# Refining a minibinder against a halobacterial enoyl-CoA hydratase/isomerase

The target was an enoyl-CoA hydratase/isomerase family protein from Halobacteria, or possibly one domain of it. Its site consisted mostly of loops, with acidic side chains scattered around hydrophobic patches.

Target sequence: MVDANFTVEDGIARIELDRPEALNAVEMPTKRAIIERVRSYEDDDGVRVVVFRSAGDAFCAGGDLQEVVEHDFALEPFTDSWEELFEAMMNLGKPTVARIDGYTLGGGFDLMLHTDIPIAAADAQLGQPEVGLGIVNHFSPPMLQEKVGLTKTLDMMLTGEMISGEEAARLGLVARSVPPEELDEEVDAVAESLAAKSPRVLRKLKNGIHATAEMSPRASRSYLEAVALDAARNDPDYREGVEAQLEDREPEWK

Starting minibinder, 63 residues: MTKEEKIEEIKSLFDQIVEKAEKGDDPLVKTMASFKTLILPSVNRRYADIQLDRHIKILRKVV

Here is the predicted structure of the unmutated complex.
Amino acid sequence: MVDANFTVEDGIARIELDRPEALNAVEMPTKRAIIERVRSYEDDDGVRVVVFRSAGDAFCAGGDLQEVVEHDFALEPFTDSWEELFEAMMNLGKPTVARIDGYTLGGGFDLMLHTDIPIAAADAQLGQPEVGLGIVNHFSPPMLQEKVGLTKTLDMMLTGEMISGEEAARLGLVARSVPPEELDEEVDAVAESLAAKSPRVLRKLKNGIHATAEMSPRASRSYLEAVALDAARNDPDYREGVEAQLEDREPEWK
Amino acid sequence: MTKEEKIEEIKSLFDQIVEKAEKGDDPLVKTMASFKTLILPSVNRRYADIQLDRHIKILRKVV
């Protein structure tokens, strides 16, 4: 029924899609479970960073086409559930990392696009081929256009062609790519690094960067200055960070 | 292998997977066979060698 595993260890929550026989296509019960967990992580002091990963040779091939048939091709339940998931991810004040390997397609491509730091195997297969199914996908275009520009967005959306993880990194669509054999180590290193940072500072940075994404650089800087001064005045982690540095010790974040 | 040879190998592997899916009940085989019409039309010479190589690697595990 729910084809995902959820673990928390050393500040790192891992959401592992575990339906490899279906290329990790997600069914509605699995999406609801993920939504519930992501929302619960907001107030869980044991969770500092969330990592999305998968078993097998696919990150996620999207929604389950058999479910579409079972719902008599009604699209609203599926788009509503994806919208709810992406809203939960965007409202989470903790960084999200994605381990991108193998096929990352359809709703799975959209899931990757809504993580903060997707990290891809160089040979991963990424794209939005739903045009081939007669589906007008509305989640990818605004995210793609922001990251890779109008022309490349039209190329990917209209042709349905996949790009490699290496090309995705060159385009700024994923944060970085690495050889497949180094993927676990790179993802773990990034997650551990994030978990070692002040959660209050990461929250303010993530939220502030997203809130100013459509502002001019000068407006963005003014907005973020107010955030920075509020943090410096009211957040104990600034003082702790400075004192730990001067005392040559590891900081103890509150 | 040339890119053209890699593309032909991918086509051949998908044909084998479709035939295998018609003969059995393996869920991964059936899933991959159903993805042939979604994936294969987009595979072309503009794909990087590492993409083509990964397609072949994945499909060979299923055959």

Binder helix 2 initially lay against target Glu21, Leu23, Pro129 and Leu133. The following loop met target Glu161 and Met162, and helix 3 crossed target Tyr103 and Gln125, beside several aspartates. All structures and outcomes here came from computation rather than measurement.

## Trial 1: Lys61→His

The Lys61→His variant had lower predicted affinity than the starting design. Lys61, on helix 3, had formed a salt bridge with target Asp57, which a shorter, mostly neutral histidine would probably lose. The variant could not be placed reliably, and the starting design remained the running best.

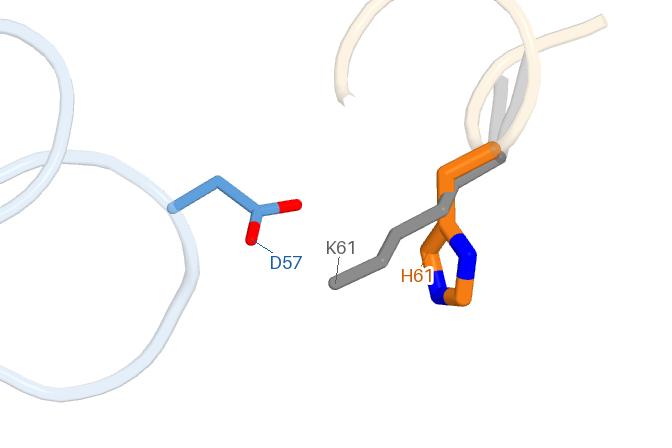
Lys61→His near target Asp57, with the old side chain gray, the new one orange and the target residue blue. Only one of the repeated predictions is pictured each time, with dashes for its possible hydrogen bonds; the description keeps to bonds found in a majority of the models.

## Trial 2: Gln51→Met

Gln51→Met reinforced the modelled interaction and was carried forward. On helix 3, glutamine had hydrogen-bonded to target Gln125 and the Met162 backbone. Methionine gave up those bonds and packed against target Gln125, Met162, Ile163 and Ser164. Binder His55 also lost a hydrogen bond, so flexible, nonpolar packing apparently outweighed several polar contacts here.

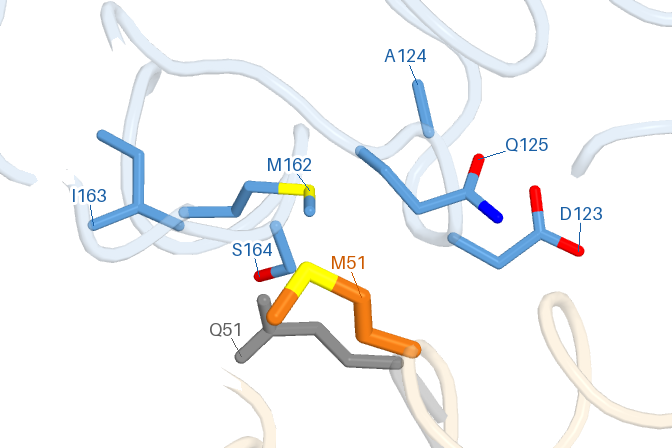
Gln51→Met among target Gln125, Met162, Ile163 and Ser164.

## Trial 3: Pro27→Lys and Ile50→Asn

With Pro27→Lys and Ile50→Asn, the predicted verdict was severe impairment, and the pair was dropped. Pro27, on helix 2, had rested against target Glu21, and Ile50, on helix 3, against target Ala122, Asp123 and Glu166. No dependable complex emerged to explain the decline.

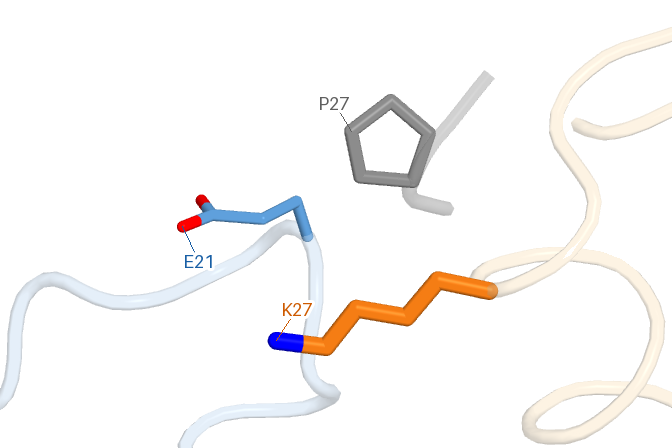
Pro27→Lys near target Glu21, with the variant overlaid on the earlier pose.

## Trial 4: Tyr47→Asn, Ile50→Arg and Met51→Trp

Once Tyr47→Asn, Ile50→Arg and Met51→Trp were made, binding was expected to decrease. Loop residue 47 lost its hold on target Met162. Arg50 reached a salt bridge with target Glu181, while Trp51 kept much of methionine's packing and hydrogen-bonded to the target Ala124 backbone. Those gains may not have repaid the losses in the loop, and none of the replacements was kept.

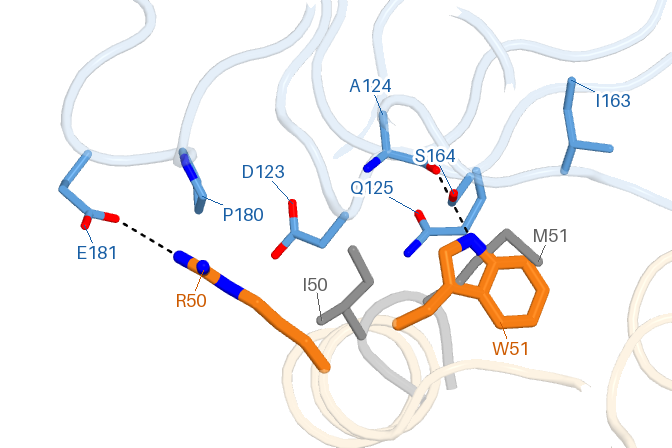
Met51→Trp and Ile50→Arg with target Ala124, Gln125, Pro180 and Glu181.

## Trial 5: Met32→Trp and Phe35→Tyr

Met32→Trp with Phe35→Tyr was computed to be strongly destabilizing for binding and was discarded. On helix 2, Trp32 retained contact with target Leu23 and added Tyr103. Tyr35 hydrogen-bonded to the target Ala22 backbone but lost phenylalanine's contact with target Ala61. Extra bulk or a partly buried hydroxyl may have suited this hydrophobic patch poorly.

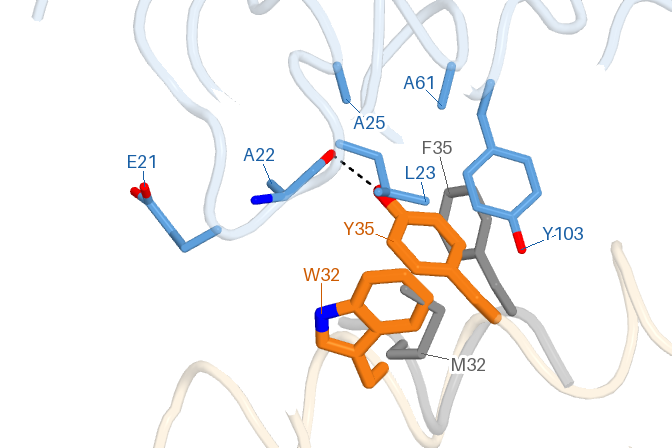
Phe35→Tyr and Met32→Trp with target Ala22, Leu23, Ala61 and Tyr103.

## Trial 6: Leu38→Tyr and Ala48→Gln

Leu38→Tyr with Ala48→Gln gave lower predicted affinity than the running best, which stood. Tyr38, on helix 2, met target Pro129 and Leu133 just as leucine had. In the loop, Gln48 hydrogen-bonded to target Ser164 and Glu166, where alanine had only grazed the serine. These contacts did not explain the loss.

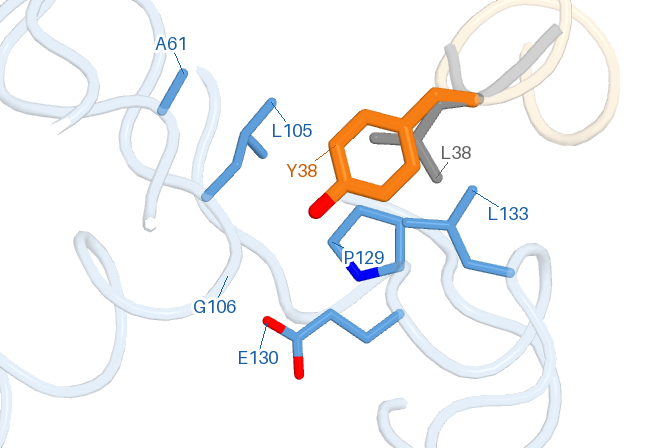
Leu38→Tyr near target Leu105, Pro129 and Leu133.

## Trial 7: Ala48→His and Ile50→Lys

Ala48→His and Ile50→Lys greatly undermined the modelled interaction and were rejected. His48 hardly engaged the target, Lys50 exchanged isoleucine's packing for a salt bridge with target Glu166, and binder Leu38 lost contact with target Pro129. An exposed salt bridge competes with water, so it may have offered little compensation.

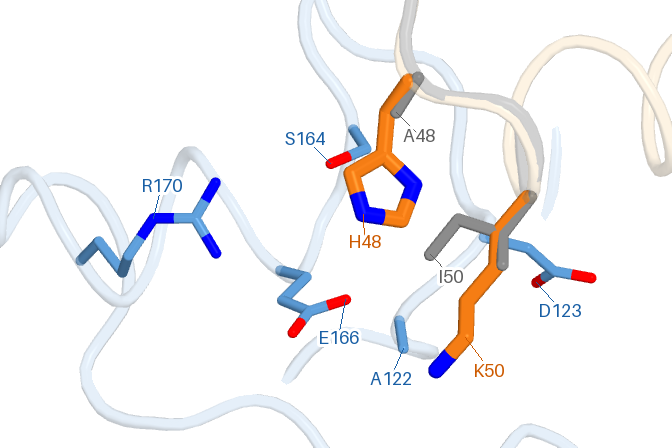
Ile50→Lys and Ala48→His with target Ser164, Glu166 and Arg170.

## Trial 8: Leu38→Val, Asn44→Tyr and Ala48→Ile

When Leu38→Val, Asn44→Tyr and Ala48→Ile were introduced, the prediction was major impairment, so none was retained. Shorter valine might not reach target Pro129 and Leu133, and Tyr44 might forfeit asparagine's hydrogen bond to target Glu161. Ala48 had little contact to lose. Without a trustworthy pose, these explanations remained guesses.

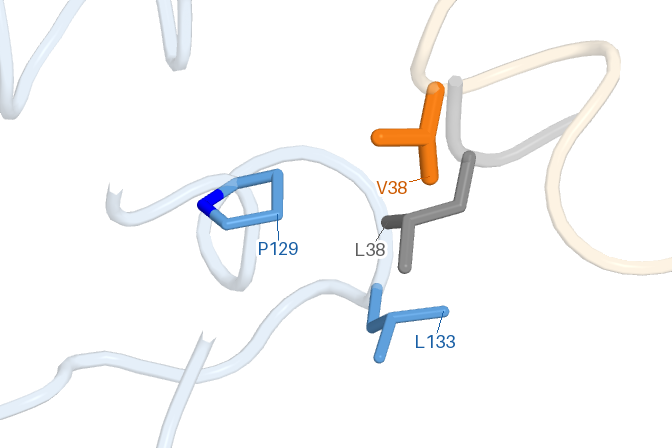
Leu38→Val beside target Pro129 and Leu133.

## Trial 9: Met51→Phe, Arg54→Met and Ile58→Leu

After Met51→Phe, Arg54→Met and Ile58→Leu, all on helix 3, binding was expected to fall far below the running best, and the set was dropped. Arg54 had formed salt bridges with target Asp57, Asp101 and Asp123, which neutral methionine cannot supply. The other replacements reshaped side chains that had fitted against target Gln125 and Tyr103. Losing the charge was a plausible cause, but the variant's placement was uncertain.

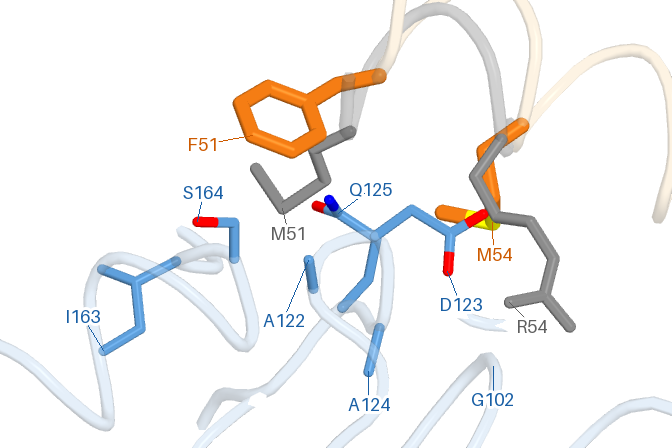
Met51→Phe and Arg54→Met with target Asp123, Gln125 and Ile163.

## Trial 10: Leu28→His

Leu28→His was predicted to destabilize binding and was not adopted. Leucine, on helix 2, had leaned on target Glu21. Histidine kept that contact and hydrogen-bonded to target Arg19, while binder Thr31 shifted from target Glu21 and Leu23 toward Arg19 and Asp64. The new bonds perhaps failed to repay the cost of stripping water from polar groups.

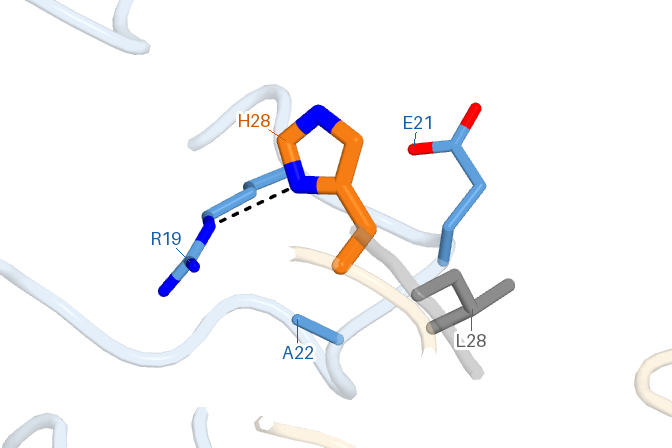
Leu28→His near target Arg19 and Glu21, with the old binder overlaid on the new pose.

## Trial 11: Arg46→Tyr and Ala48→Ser

The variant with Arg46→Tyr and Ala48→Ser had lower computed affinity and was set aside. Loop residue Arg46 had paired with target Glu161, whereas tyrosine found no lasting partner. Ser48, like alanine, only brushed target Ser164, making the missing salt bridge the likelier cause.

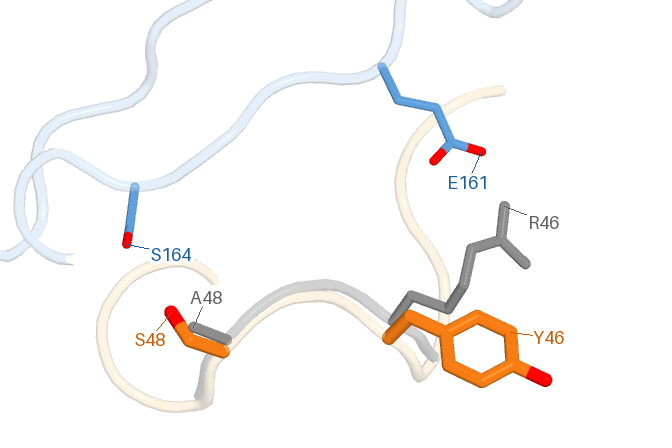
Arg46→Tyr and Ala48→Ser with target Glu161 and Ser164.

## Trial 12: Leu28→Ile, Leu38→Phe and Ile58→Ser

Leu28→Ile, Leu38→Phe and Ile58→Ser together weakened the predicted interaction, leaving the running best unchanged. Ile28 added contact with target Leu23, and Phe38 kept leucine's partners. Small, polar Ser58 gave up packing against target Asp57 and Tyr103, and binder Arg54 lost its salt bridge to that aspartate. The damage may therefore have centered on helix 3.

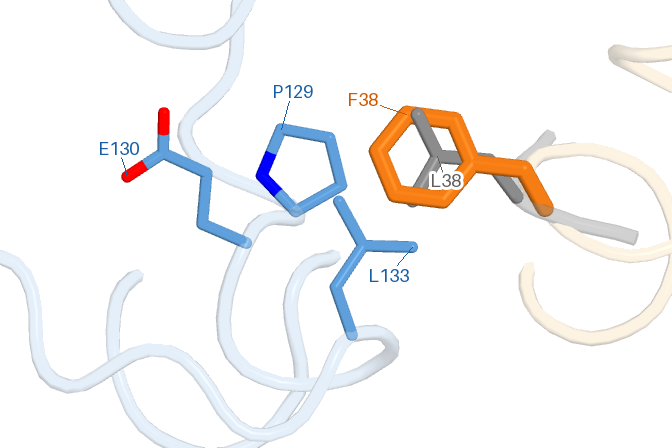
Leu38→Phe beside target Pro129, Glu130 and Leu133.

## Trial 13: His55→Gln and Val62→His

With His55→Gln and Val62→His, the predicted verdict was improvement, and both helix 3 replacements were carried forward. Gln55 preserved the hydrogen bond to target Tyr103, though it no longer touched target Met162. His62 reached target Glu21, where valine had made no consistent contact. Binder Thr31 also switched its hydrogen bond to target Asp64. The wider footprint may have helped, but neither replacement was tested alone.

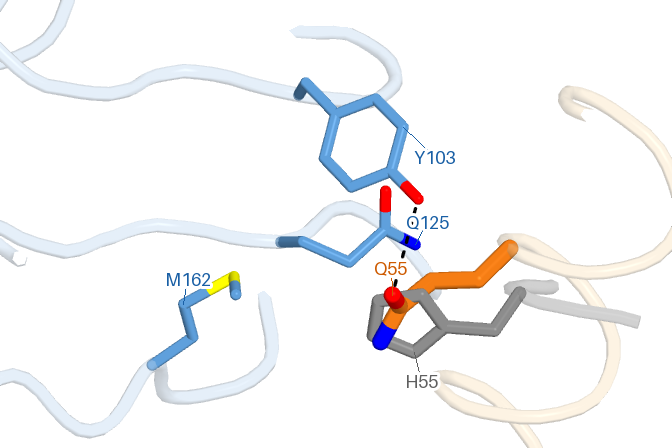
His55→Gln with target Tyr103, Gln125 and Met162.

## Trial 14: Pro27→Lys, Thr37→Ile and Ile50→Asn

Once Pro27→Lys, Thr37→Ile and Ile50→Asn were made, binding was expected to increase, giving a new running best. Pro27 had by then lost its target contact, whereas Lys27 formed salt bridges with target Glu27 and Glu70. Ile37, on helix 2, packed against target Leu133, which threonine had only skimmed. Asn50 kept contact with target Asp123 but not Ala122.

Two of these replacements had fared very poorly in trial 3. Either Ile37 or the intervening replacements at 55 and 62 presumably made the difference, a reminder that a replacement's value depends on its surroundings.

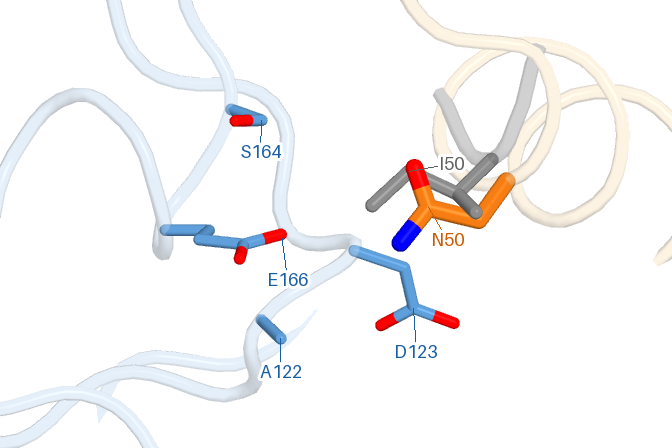
Ile50→Asn near target Ala122, Asp123 and Glu166.

## Trial 15: His62→Arg

His62→Arg was computed to be roughly neutral for binding, so histidine stayed. Arginine traded packing against target Glu21 for a hydrogen bond to the target Pro20 backbone and a salt bridge with target Asp57. Binder Lys61 lost its packing against that aspartate, so gains and losses seemingly cancelled.

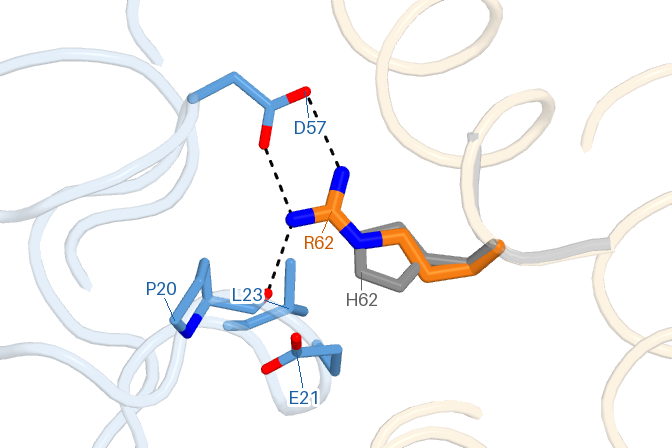
His62→Arg with target Pro20, Glu21 and Asp57.

## Trial 16: Lys27→Pro, Asn50→Ala and Gln55→Ile

Lys27→Pro, Asn50→Ala and Gln55→Ile gave far lower predicted affinity and were discarded. Proline surrendered lysine's salt bridges, Ala50 scarcely reached target Asp123, and Ile55 touched target Tyr103 without the hydrogen bond. Removing these polar contacts probably hurt, although their shares could not be separated.

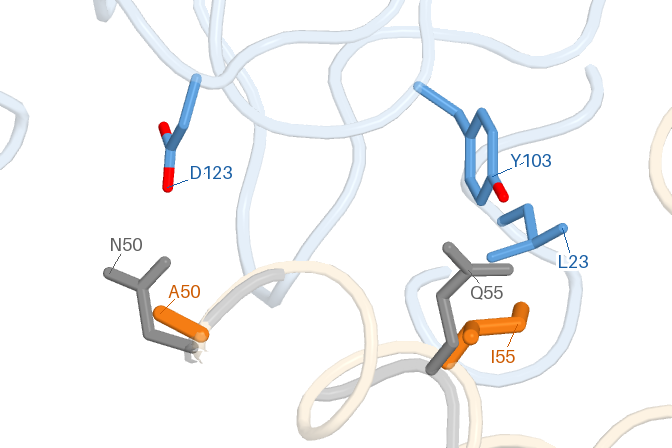
Gln55→Ile and Asn50→Ala near target Tyr103 and Asp123, with the old binder overlaid on the new pose.

## Trial 17: Lys36→Arg and Tyr47→Met

Lys36→Arg and Tyr47→Met strengthened the modelled interaction and were both kept. Position 36, on helix 2, had no persistent target contact before or after. Met47 still packed against target Met162 but lost the hydrogen bond to its backbone. Binder Ser42 gained such a bond, while binder Asn44 lost its bond to target Glu161. The loop may have settled more favorably, though an indirect effect of Arg36 remained possible.

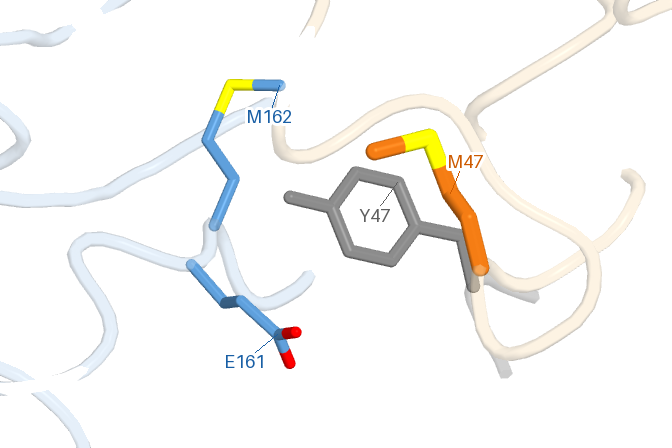
Tyr47→Met beside target Glu161 and Met162.

## Trial 18: Phe35→His and Met51→Gln

When Phe35→His and Met51→Gln were introduced, the prediction was severe impairment, and neither was kept. Phe35 had covered target Leu23, Ala25 and Ala61, while Met51 had nestled against target Gln125 and Met162. No reliable pose was found, but making both hydrophobic side chains polar was probably costly, consistent with trial 2 for position 51.

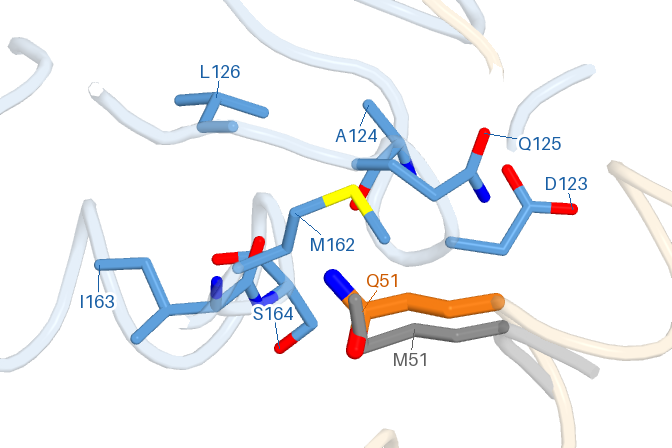
Met51→Gln near target Gln125, Met162 and Ile163, with the variant overlaid on the earlier pose.

## The resulting design

The overall best came from trial 17. It had a confidently modelled interface and was predicted to bind far better than the start. It carried Pro27→Lys, Lys36→Arg, Thr37→Ile, Tyr47→Met, Ile50→Asn, Gln51→Met, His55→Gln and Val62→His.

Final sequence: MTKEEKIEEIKSLFDQIVEKAEKGDDKLVKTMASFRILILPSVNRRMADNMLDRQIKILRKHV

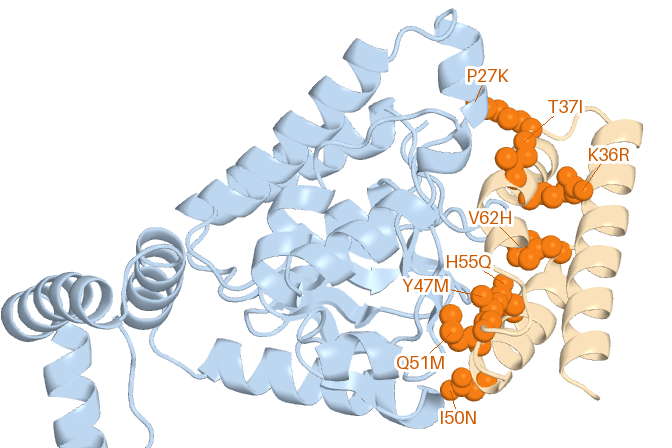
The whole final complex, with the target pale blue, the binder pale orange and side chains that differ from the start as orange spheres.

## What this target wants from a binder

The predictions favored nonpolar packing of moderate bulk. The clearest case was binder Met51 against target Gln125 and Met162 through Ser164, the only replacement that helped when tested alone. Binder Phe35 on target Leu23, Leu38 on target Pro129 and Leu133, Met47 on target Met162 and Ile58 on target Tyr103 extended that packing, though their support came from combined replacements. At binder position 28, leucine was preferred to histidine.

Around these patches, the predictions favored positive side chains facing acids: binder Lys27 at target Glu27, Arg46 at target Glu161, Arg54 at target Asp101 and Asp123, and Lys61 at target Asp57. They also favored keeping a hydrogen-bonding partner for target Tyr103 at binder position 55.

Predicted binding suffered in variants that removed those charges, made binder positions 35 or 58 more polar, resized Leu38, enlarged Ala48 or put a positive charge at 50. Most of these changes came with others, so they are cautions rather than rules. Several disfavored variants gained hydrogen bonds or salt bridges, suggesting that an extra polar contact mattered less than how well the whole interface fitted.